# A nanobody against a Bacillaceae histidine kinase

The target was a histidine kinase from Bacillaceae, possibly a single domain of it: MANIDQIREWKQTVYPVLASKVEEFHLIGYDTATIEEVWECLIAKLERKKEVYKLHQLVAAIFNLSVNEYMNWLTISAYTGPNSLESNILLGSEEEK

The starting nanobody, numbered sequentially along its chain, was: QVQLVESGGGLVQAGGSLRLSCAASGFTLDSYIAYWYRQAPGKEREWVAAIILLLDIPEYADSVKGRFTISRDNAKNTVYLQMNSLKPEDTAVYYCYVNRKGSYWGQGTQVTVSA

A model of the two together, with the target as the first chain:
């Protein structure tokens, strides 16, 4: 929790890195990717891992975020939003990747 | 071909200074994180410093903070580690490392600090 609060404070500092990642996703055909979605995807990943204590580790995590991880997160988020089918998420997830 | 070549290691007395260089070829450093790691005999490789090249922000391990400075020269595609106030416990092989779209390590350069 304390580490996530610090990570959220770094959003403005790493904004150019987030922009670069979104440009990367656009170049490979995912034109609807936004900085806010990439950021929230990253935050959700980091809350599970709890491995970030330094700024360079956050930057590395942004660089290493794959489009597959991002697209998987988008799918899960669509199911947990206002029209959620929460049981499908529990049945459809694999712990690998 | 992607290569990282370290240089600048050597033997120095405690309290002395050295400047290590890491020259990159086959890619441009400008969008990466460059790192220095070190490994003493019989110990695990440990992180020393990093520079977030896109942001121009350095970070340091607590053991070297205030004594070491990481920097870069974009015209030479090179990252530096200025090591001041050297101690015998700084003795190690120092490795340059870059991680983006693959892991790239240099061959290492020996730094030996005598009492």
């Amino acid at each position: 929790m304390a580490n996530i609060d610090q990570i959220r404070e770094w959003k403005q500092t790493v904004y150019p890195v987030l922009a670069s990642k979104v440009e990367e996703f656009h170049l490979i055909g995912y034109d609807t990717a936004t900085i806010e979605e990439v950021w929230e995807c990253l935050i959700a990943k980091l809350e599970r891992k709890k491995e970030v204590y330094k700024l360079h580790q956050l930057v590395a995590a942004i660089f290493n975020l794959s489009v597959n991880e991002y697209m998987n997160w988008l799918t899960i988020s669509a199911y947990t939003g206002p029209n959620s089918l929460e049981s499908n998420i529990l049945l459809g997830s694999e712990e690998e990747k | 071909q992607v290569q990282l070549v370290e240089s600048g290691g050597g033997l120095v007395q405690a309290g002395g200074s050295l400047r290590l260089s890491c020259a990159a070829s086959g890619f441009t450093l400008d969008s990466y994180i460059a790192y220095w790691y070190r490994q003493a005999p019989g110990k695990e490789r440990e992180w020393v410093a990093a520079i977030i090249l896109l942001l121009d922000i350095p970070e340091y391990a607590d053991s070297v903070k205030g004594r070491f400075t990481i920097s870069r020269d974009n015209a030479k595609n090179t990252v530096y580690l200025q090591m001041n106030s050297l101690k015998p416990e700084d003795t190690a092989v120092y490795y340059c490392y870059v991680n983006r779209k693959g892991s790239y390590w240099g061959q290492g350069t020996q730094v030996t600090v005598s009492a």

Every structure and binding change described here was predicted by computer, and none was measured in the lab.

## Around the target's His56

The first step made three edits to the binder: Ser31→Ile, Tyr35→Gln and Glu59→Thr. Ser31, in CDR1, only grazed the target's Phe63, and Tyr35 lay against the target's His56. Glu59, in CDR2, touched the target's Lys54 and Leu55 and hydrogen-bonded to His56 and to the backbone at Leu55 and His56. The predicted outcome was a large loss of affinity, with no dependable pose, so we stayed with the starting design. My suspicion falls on the shorter, uncharged threonine, which probably could not reproduce those bonds, but three simultaneous edits leave the blame unsettled.

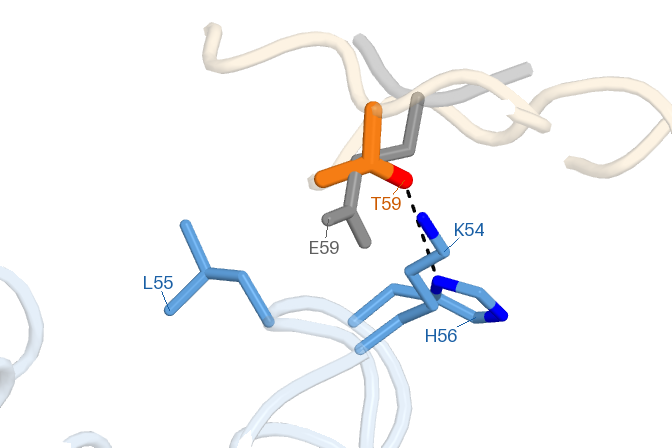
Glu59→Thr beside the target's Lys54, Leu55 and His56, with the old side chain gray, the new one orange and target residues blue. Here and below, any dashes link polar atoms that lie close in one sampled model; a bond that most other predictions lack is treated as absent in the text.

Next came Ile33→Glu, in CDR1, where the isoleucine rested on the target's His56, Val59, Ala60 and Phe63. In terms of predicted binding, this made the binder inferior to the current lead. Glutamate kept the first three contacts but lost Phe63. That patch is mostly nonpolar, and so probably offered little in return for stripping water from a charged group.

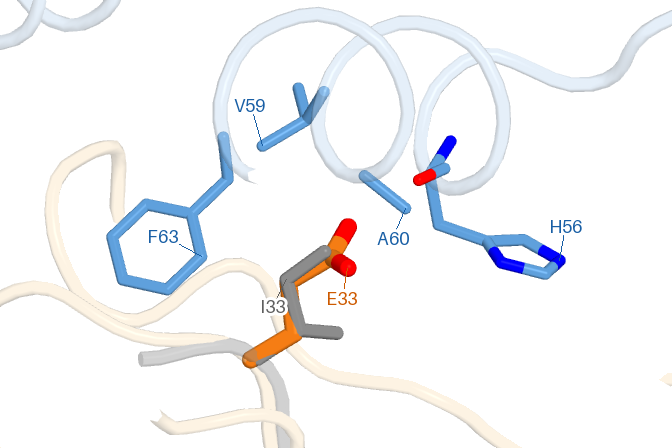
Ile33→Glu with the target's His56, Val59, Ala60 and Phe63.

The third step combined Tyr32→Arg, Tyr35→Trp and Ile52→Lys. Tyr32 brushed the target's Phe63, Tyr35 met its His56, and Ile52, in CDR2, sat against its Leu55, His56 and Val59. Computed affinity went sharply down, and the variant could not be placed reliably. Burying lysine's charge among nonpolar side chains is a plausible cause, although the other two edits may have contributed.

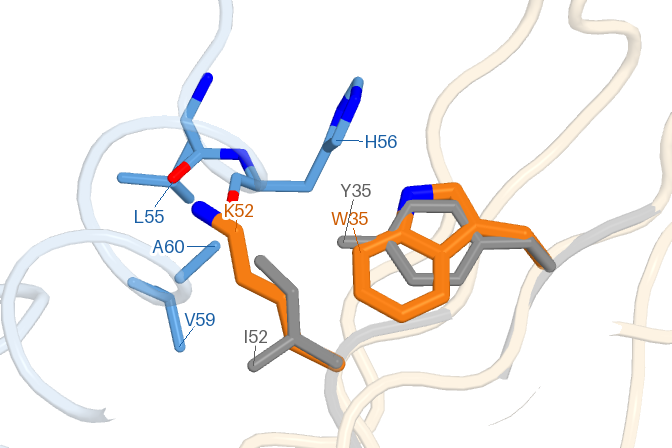
Ile52→Lys and Tyr35→Trp, laid onto the earlier design's pose, with the target's Leu55, His56, Val59 and Ala60.

## CDR2 and the helix bearing the target's Pro16

Then we had Leu55→Asp with Glu59→Tyr. The binder's Leu55 covered the target's Val14, Pro16 and Val17, while Glu59 supplied the hydrogen bonds we have just seen. In this binder, the pair was predicted to reduce binding greatly, and no convincing complex emerged. One edit put a charge at a greasy patch and the other removed a bonding carboxylate, so either might have been enough.

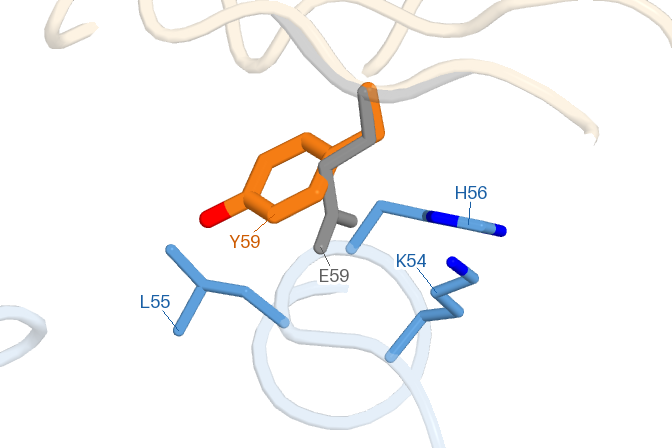
Glu59→Tyr, laid onto the earlier design's pose, with the target's Lys54, Leu55 and His56.

The following step was Leu55→Tyr alone, again replacing the leucine that lay on the target's Val14, Pro16 and Val17. The prediction was a steep loss of affinity, without a trustworthy pose. Perhaps tyrosine's polar hydroxyl, at the far end of a rigid ring, found no suitable place on that surface.

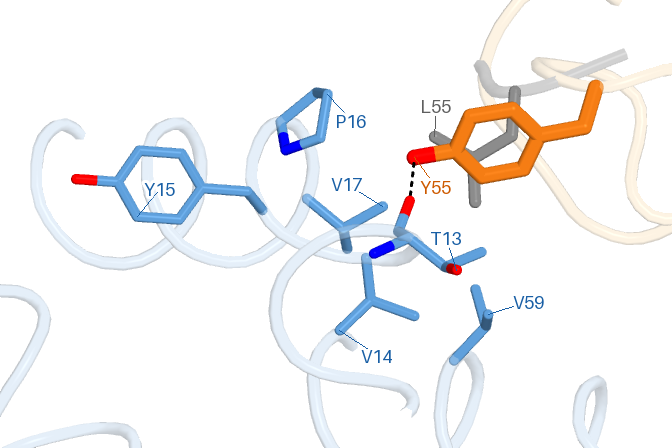
Leu55→Tyr with the target's Thr13, Val14, Tyr15, Pro16, Val17 and Val59.

Ile33→Val and Tyr35→Trp then came together. Ile33 had spanned the target's His56, Val59, Ala60 and Phe63, and Tyr35 had touched His56. As modelled, the resulting binder fell below the current lead. Valine reached only the target's Val59 and Phe63, while tryptophan held His56 and picked up Ala60. The same target residues were covered, then, but presumably with a poorer fit, and we cannot say which edit was responsible.

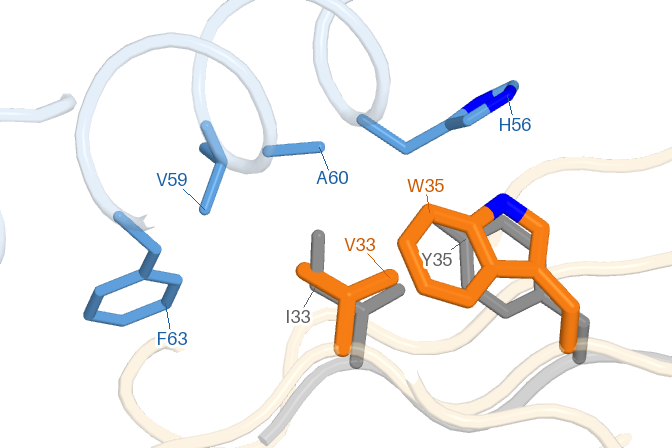
Ile33→Val and Tyr35→Trp with the target's His56, Val59, Ala60 and Phe63.

The next pair was Leu54→Met and Lys101→Thr. Leu54, in CDR2, leaned on the target's Pro16 and Val17, whereas Lys101, in CDR3, had no lasting contact. Predicted affinity went up, and this became the current lead. Methionine kept both contacts and extended to the target's Ser20, while threonine stayed clear of the target. A longer, more flexible nonpolar chain may have followed the helix better, though the two edits were never separated.

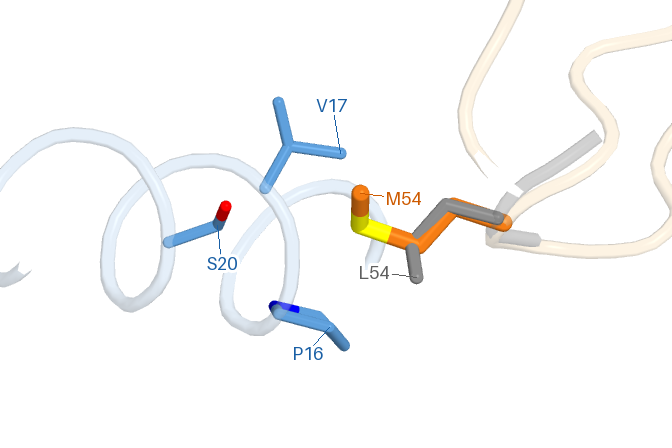
Leu54→Met with the target's Pro16, Val17 and Ser20.

From there came Met54→Gly, replacing the side chain that touched the target's Pro16, Val17 and Ser20. This edit was expected to weaken binding severely, and the pose became uncertain. Glycine has no side chain to cover the helix, and it may also have loosened the loop. We kept the methionine.

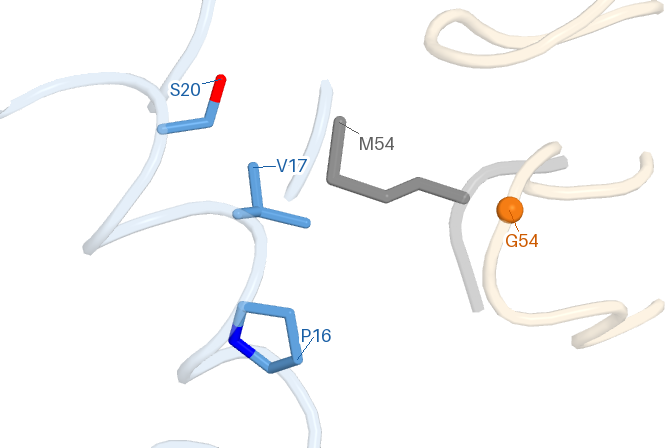
Met54→Gly, laid onto the earlier design's pose, with the target's Pro16, Val17 and Ser20.

Ala34→Gly changed a CDR1 residue that made no regular contact with the target. The predicted outcome was essentially no change in affinity, and alanine stayed. Glycine made no contact either. Although both of its neighbours in the chain met the target, this methyl group apparently mattered little.

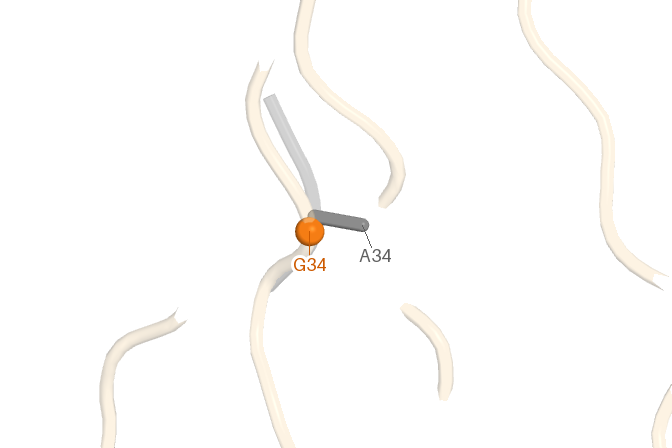
Ala34→Gly, with no target residue close enough to be drawn.

Leu55→Gly returned us to the binder side chain on the target's Val14, Pro16 and Val17. For computed binding, it left the binder far behind the current lead, with no reliable placement. As at position 54, the likely cost was a lost nonpolar surface, perhaps with added loop flexibility.

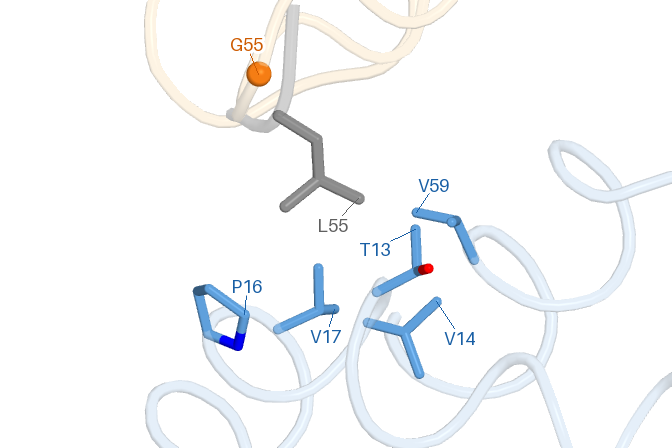
Leu55→Gly with the target's Thr13, Val14, Pro16, Val17 and Val59.

Then came Tyr35→Asn, Leu55→Phe and Asn99→Gln together. Tyr35 had rested on the target's His56, Leu55 on its Val14, Pro16 and Val17, and Asn99, in CDR3, had skimmed its Ala60 and Phe63. Modelled affinity stayed about flat, and the edits were not kept. Phenylalanine retained all three of leucine's contacts, asparagine only grazed His56, and glutamine remained marginal. Elsewhere, the binder's Met54 lost the target's Ser20, and its Glu59 traded packing on His56 for a hydrogen bond.

Notice that phenylalanine is tyrosine without the hydroxyl. That suggests polarity, more than the ring itself, was the trouble with tyrosine at position 55, although the accompanying edits could have masked a cost.

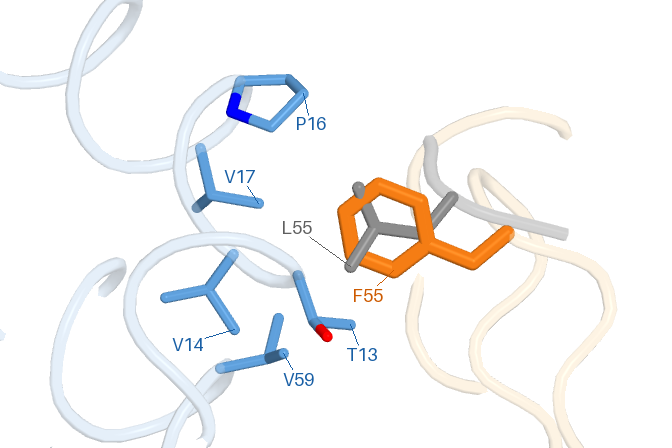
Leu55→Phe with the target's Thr13, Val14, Pro16, Val17 and Val59.

## The edges of the interface and the CDR2 tip

Ser103→Gly altered a CDR3 residue with no persistent target contact. In this binder, the edit was predicted to boost binding, and it joined the current lead. Glycine did not reach the target either, though the binder's Glu59 exchanged packing on the target's His56 for a hydrogen bond. That exchange had also appeared in the previous step without a gain, so the contacts do not really explain this result.

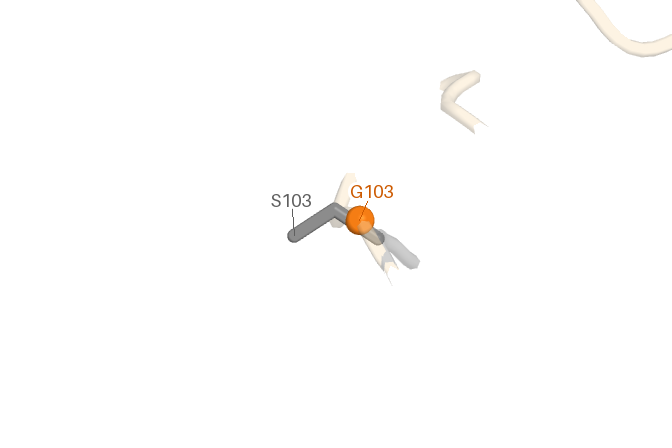
Ser103→Gly, with no target residue close enough to be drawn.

Ala34→Gly was then tried on this new lead, where the alanine still stood apart from the target. The prediction was again no real change in affinity, and we kept alanine. Glycine touched nothing on the target. The binder's Tyr35 gained a hydrogen bond to the target's His56, while Glu59 gave one up in favour of packing, so these shifts may have cancelled.

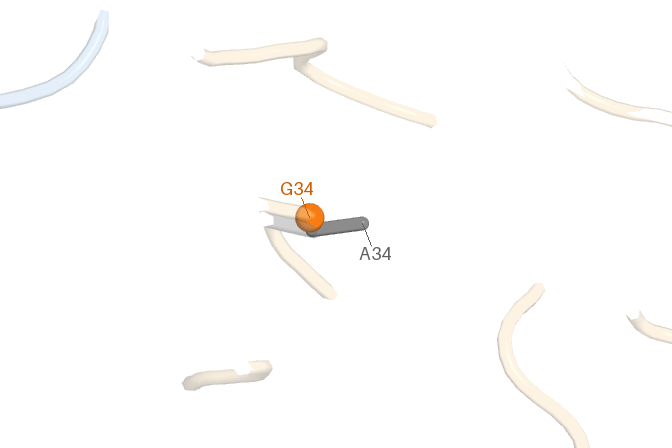
Ala34→Gly on the updated lead, with no target residue near enough to show.

Next was Leu55→Gln. In the current lead, that leucine touched the target's Thr13 as well as Val14, Pro16 and Val17. In predicted binding the variant was far inferior, and its pose was unresolved. Glutamine is roughly leucine's size but ends in a polar amide, which again points to a need for nonpolar contact here.

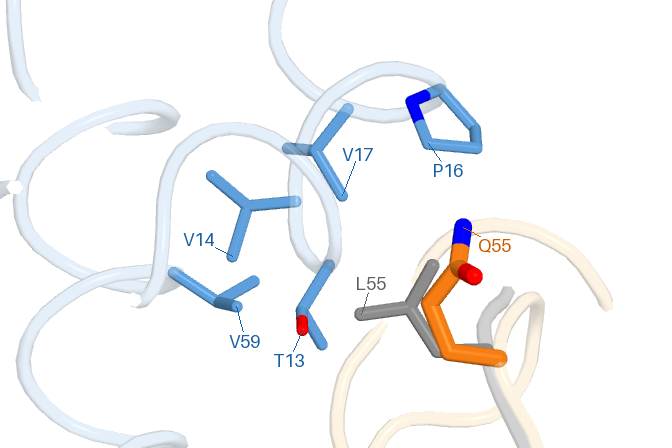
Leu55→Gln, laid onto the earlier design's pose, with the target's Thr13, Val14, Pro16, Val17 and Val59.

The following step brought Leu29→Ile, Ser31→Thr and Asn99→Glu. Leu29, in CDR1, had no stable contact, and Ser31 and Asn99 each just brushed the target's Phe63. Computed affinity rose, and all three edits were carried forward. Isoleucine remained out of contact, threonine still brushed Phe63, and glutamate lightly touched the target's Ala60, Phe63 and Asn64. The binder's Met54 now also reached Phe63. The loops may have settled more snugly around that ring, but no single edit can take the credit.

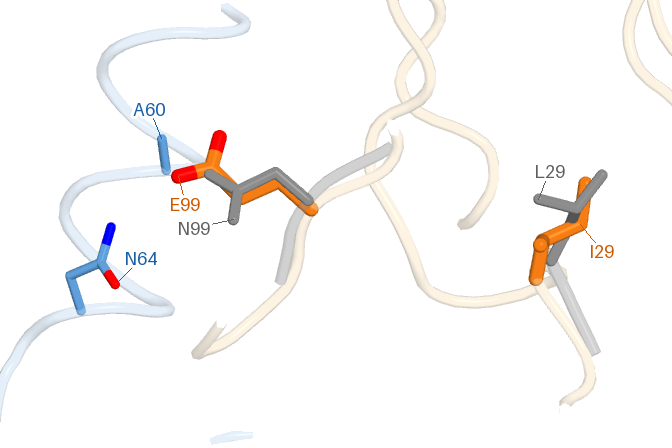
Asn99→Glu and Leu29→Ile with the target's Ala60 and Asn64.

## Along CDR2 and out to CDR1

Ala50→Pro replaced a small CDR2 residue lying against the target's His56. In the model, it did not appreciably alter binding, so alanine stayed. Proline made the same contact, presumably because it too is compact and nonpolar.

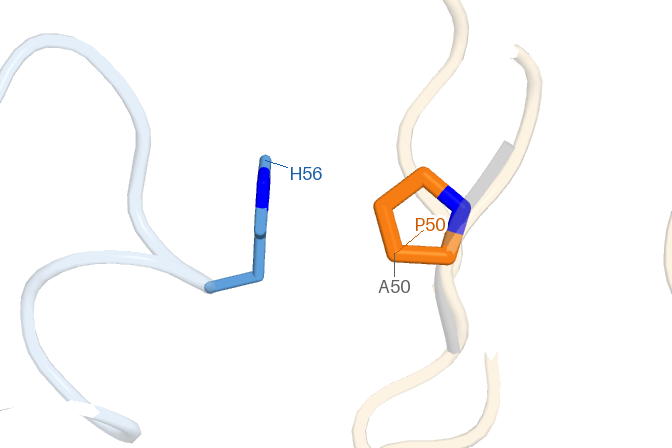
Ala50→Pro with the target's His56.

Ala50→Gln then changed that same alanine beside the target's His56. The predicted outcome was a large loss of affinity. Glutamine touched His56 and even hydrogen-bonded to it. But look at its neighbours: the binder's framework Trp47 lost the target's Lys54 and His56, and its Ile33 lost the target's Ala60. The longer side chain probably wedged the surfaces apart, costing more than one new bond could repay.

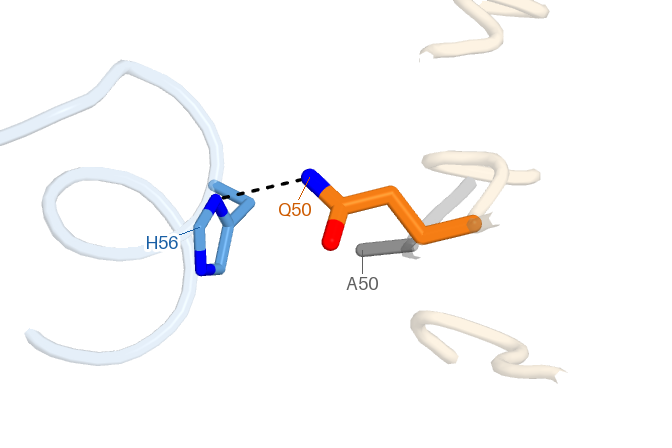
Ala50→Gln with the target's His56.

Leu55→Gln came up again, now on the lead carrying Ile29, Thr31 and Glu99, where leucine covered the target's Val14, Pro16 and Val17. Its modelled binding was plainly inferior to the current lead's, though by less than before. This time we had a pose to inspect. Glutamine hydrogen-bonded to the backbone of the target's Thr13 and kept Pro16, but lost both valines, and the binder's Met54 lost the target's Phe63. Here too, a hydrogen bond seemed a poor trade for nonpolar packing.

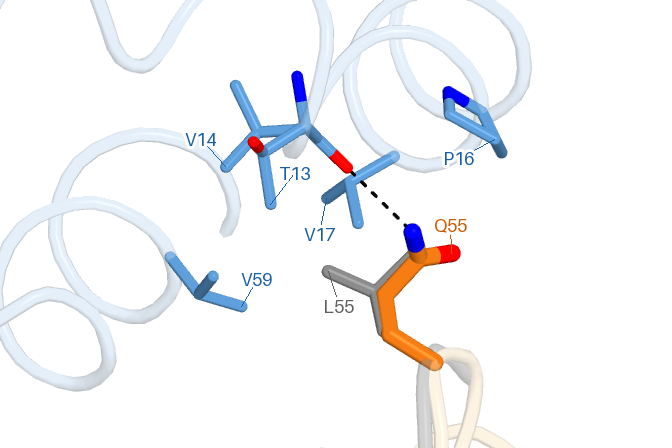
Leu55→Gln on the updated lead, with the target's Thr13, Val14, Pro16, Val17 and Val59.

Asp30→Ala removed a charge from CDR1, at a residue with no sustained target contact. Predicted affinity held about level, and the edit was not adopted. Alanine made no contact either, so this position probably contributed little to the interface.

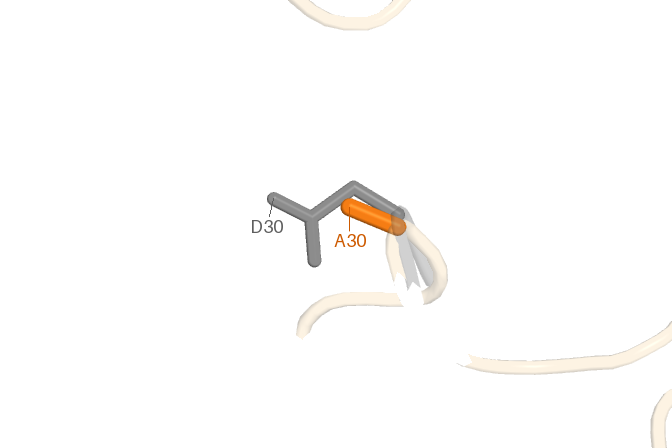
Asp30→Ala, with no target residue close enough to be drawn.

## The interface as a whole

The best design carried Leu29→Ile, Ser31→Thr, Leu54→Met, Asn99→Glu, Lys101→Thr and Ser103→Gly. It was predicted to bind far better than the starting nanobody, with a confidently modelled interface.

Its sequence was: QVQLVESGGGLVQAGGSLRLSCAASGFTIDTYIAYWYRQAPGKEREWVAAIILMLDIPEYADSVKGRFTISRDNAKNTVYLQMNSLKPEDTAVYYCYVERTGGYWGQGTQVTVSA

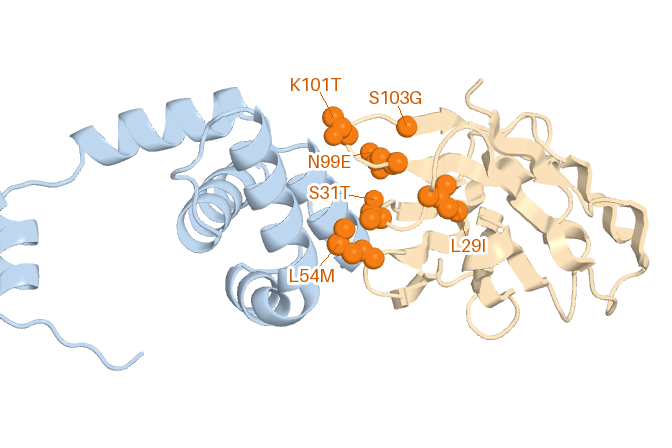
The whole final complex, with the target pale blue, the binder pale orange and side chains that differ from the start as orange spheres.

So what did this target want? The predictions favoured substantial nonpolar side chains at binder positions 54 and 55. Met54 bridged the target's Pro16, Val17, Ser20 and Phe63, and Leu55 covered its Val14, Pro16 and Val17. Phenylalanine at 55 was tolerated alongside other edits.

On the target's other helix, the predictions favoured keeping the binder's Ile33 against Val59, Ala60 and Phe63, and its Ile52 against Leu55, His56 and Val59. The target's His56 was also met by the binder's Tyr35, Trp47 and a compact residue at 50, where alanine or proline served. The binder's Glu59 hydrogen-bonded to that histidine and the adjoining backbone, and its Arg100 lay on the target's Phe63 and bonded to Ser20. The case for Ile52 and Glu59 rested on contacts and combined edits, and Trp47 and Arg100 were never varied.

The predictions argued against glycine at binder position 54 or 55, polar groups at 55, a negative charge at 33 and a long side chain at 50. Above all, they favoured keeping the nonpolar surfaces closely packed, even where giving that up bought a new hydrogen bond.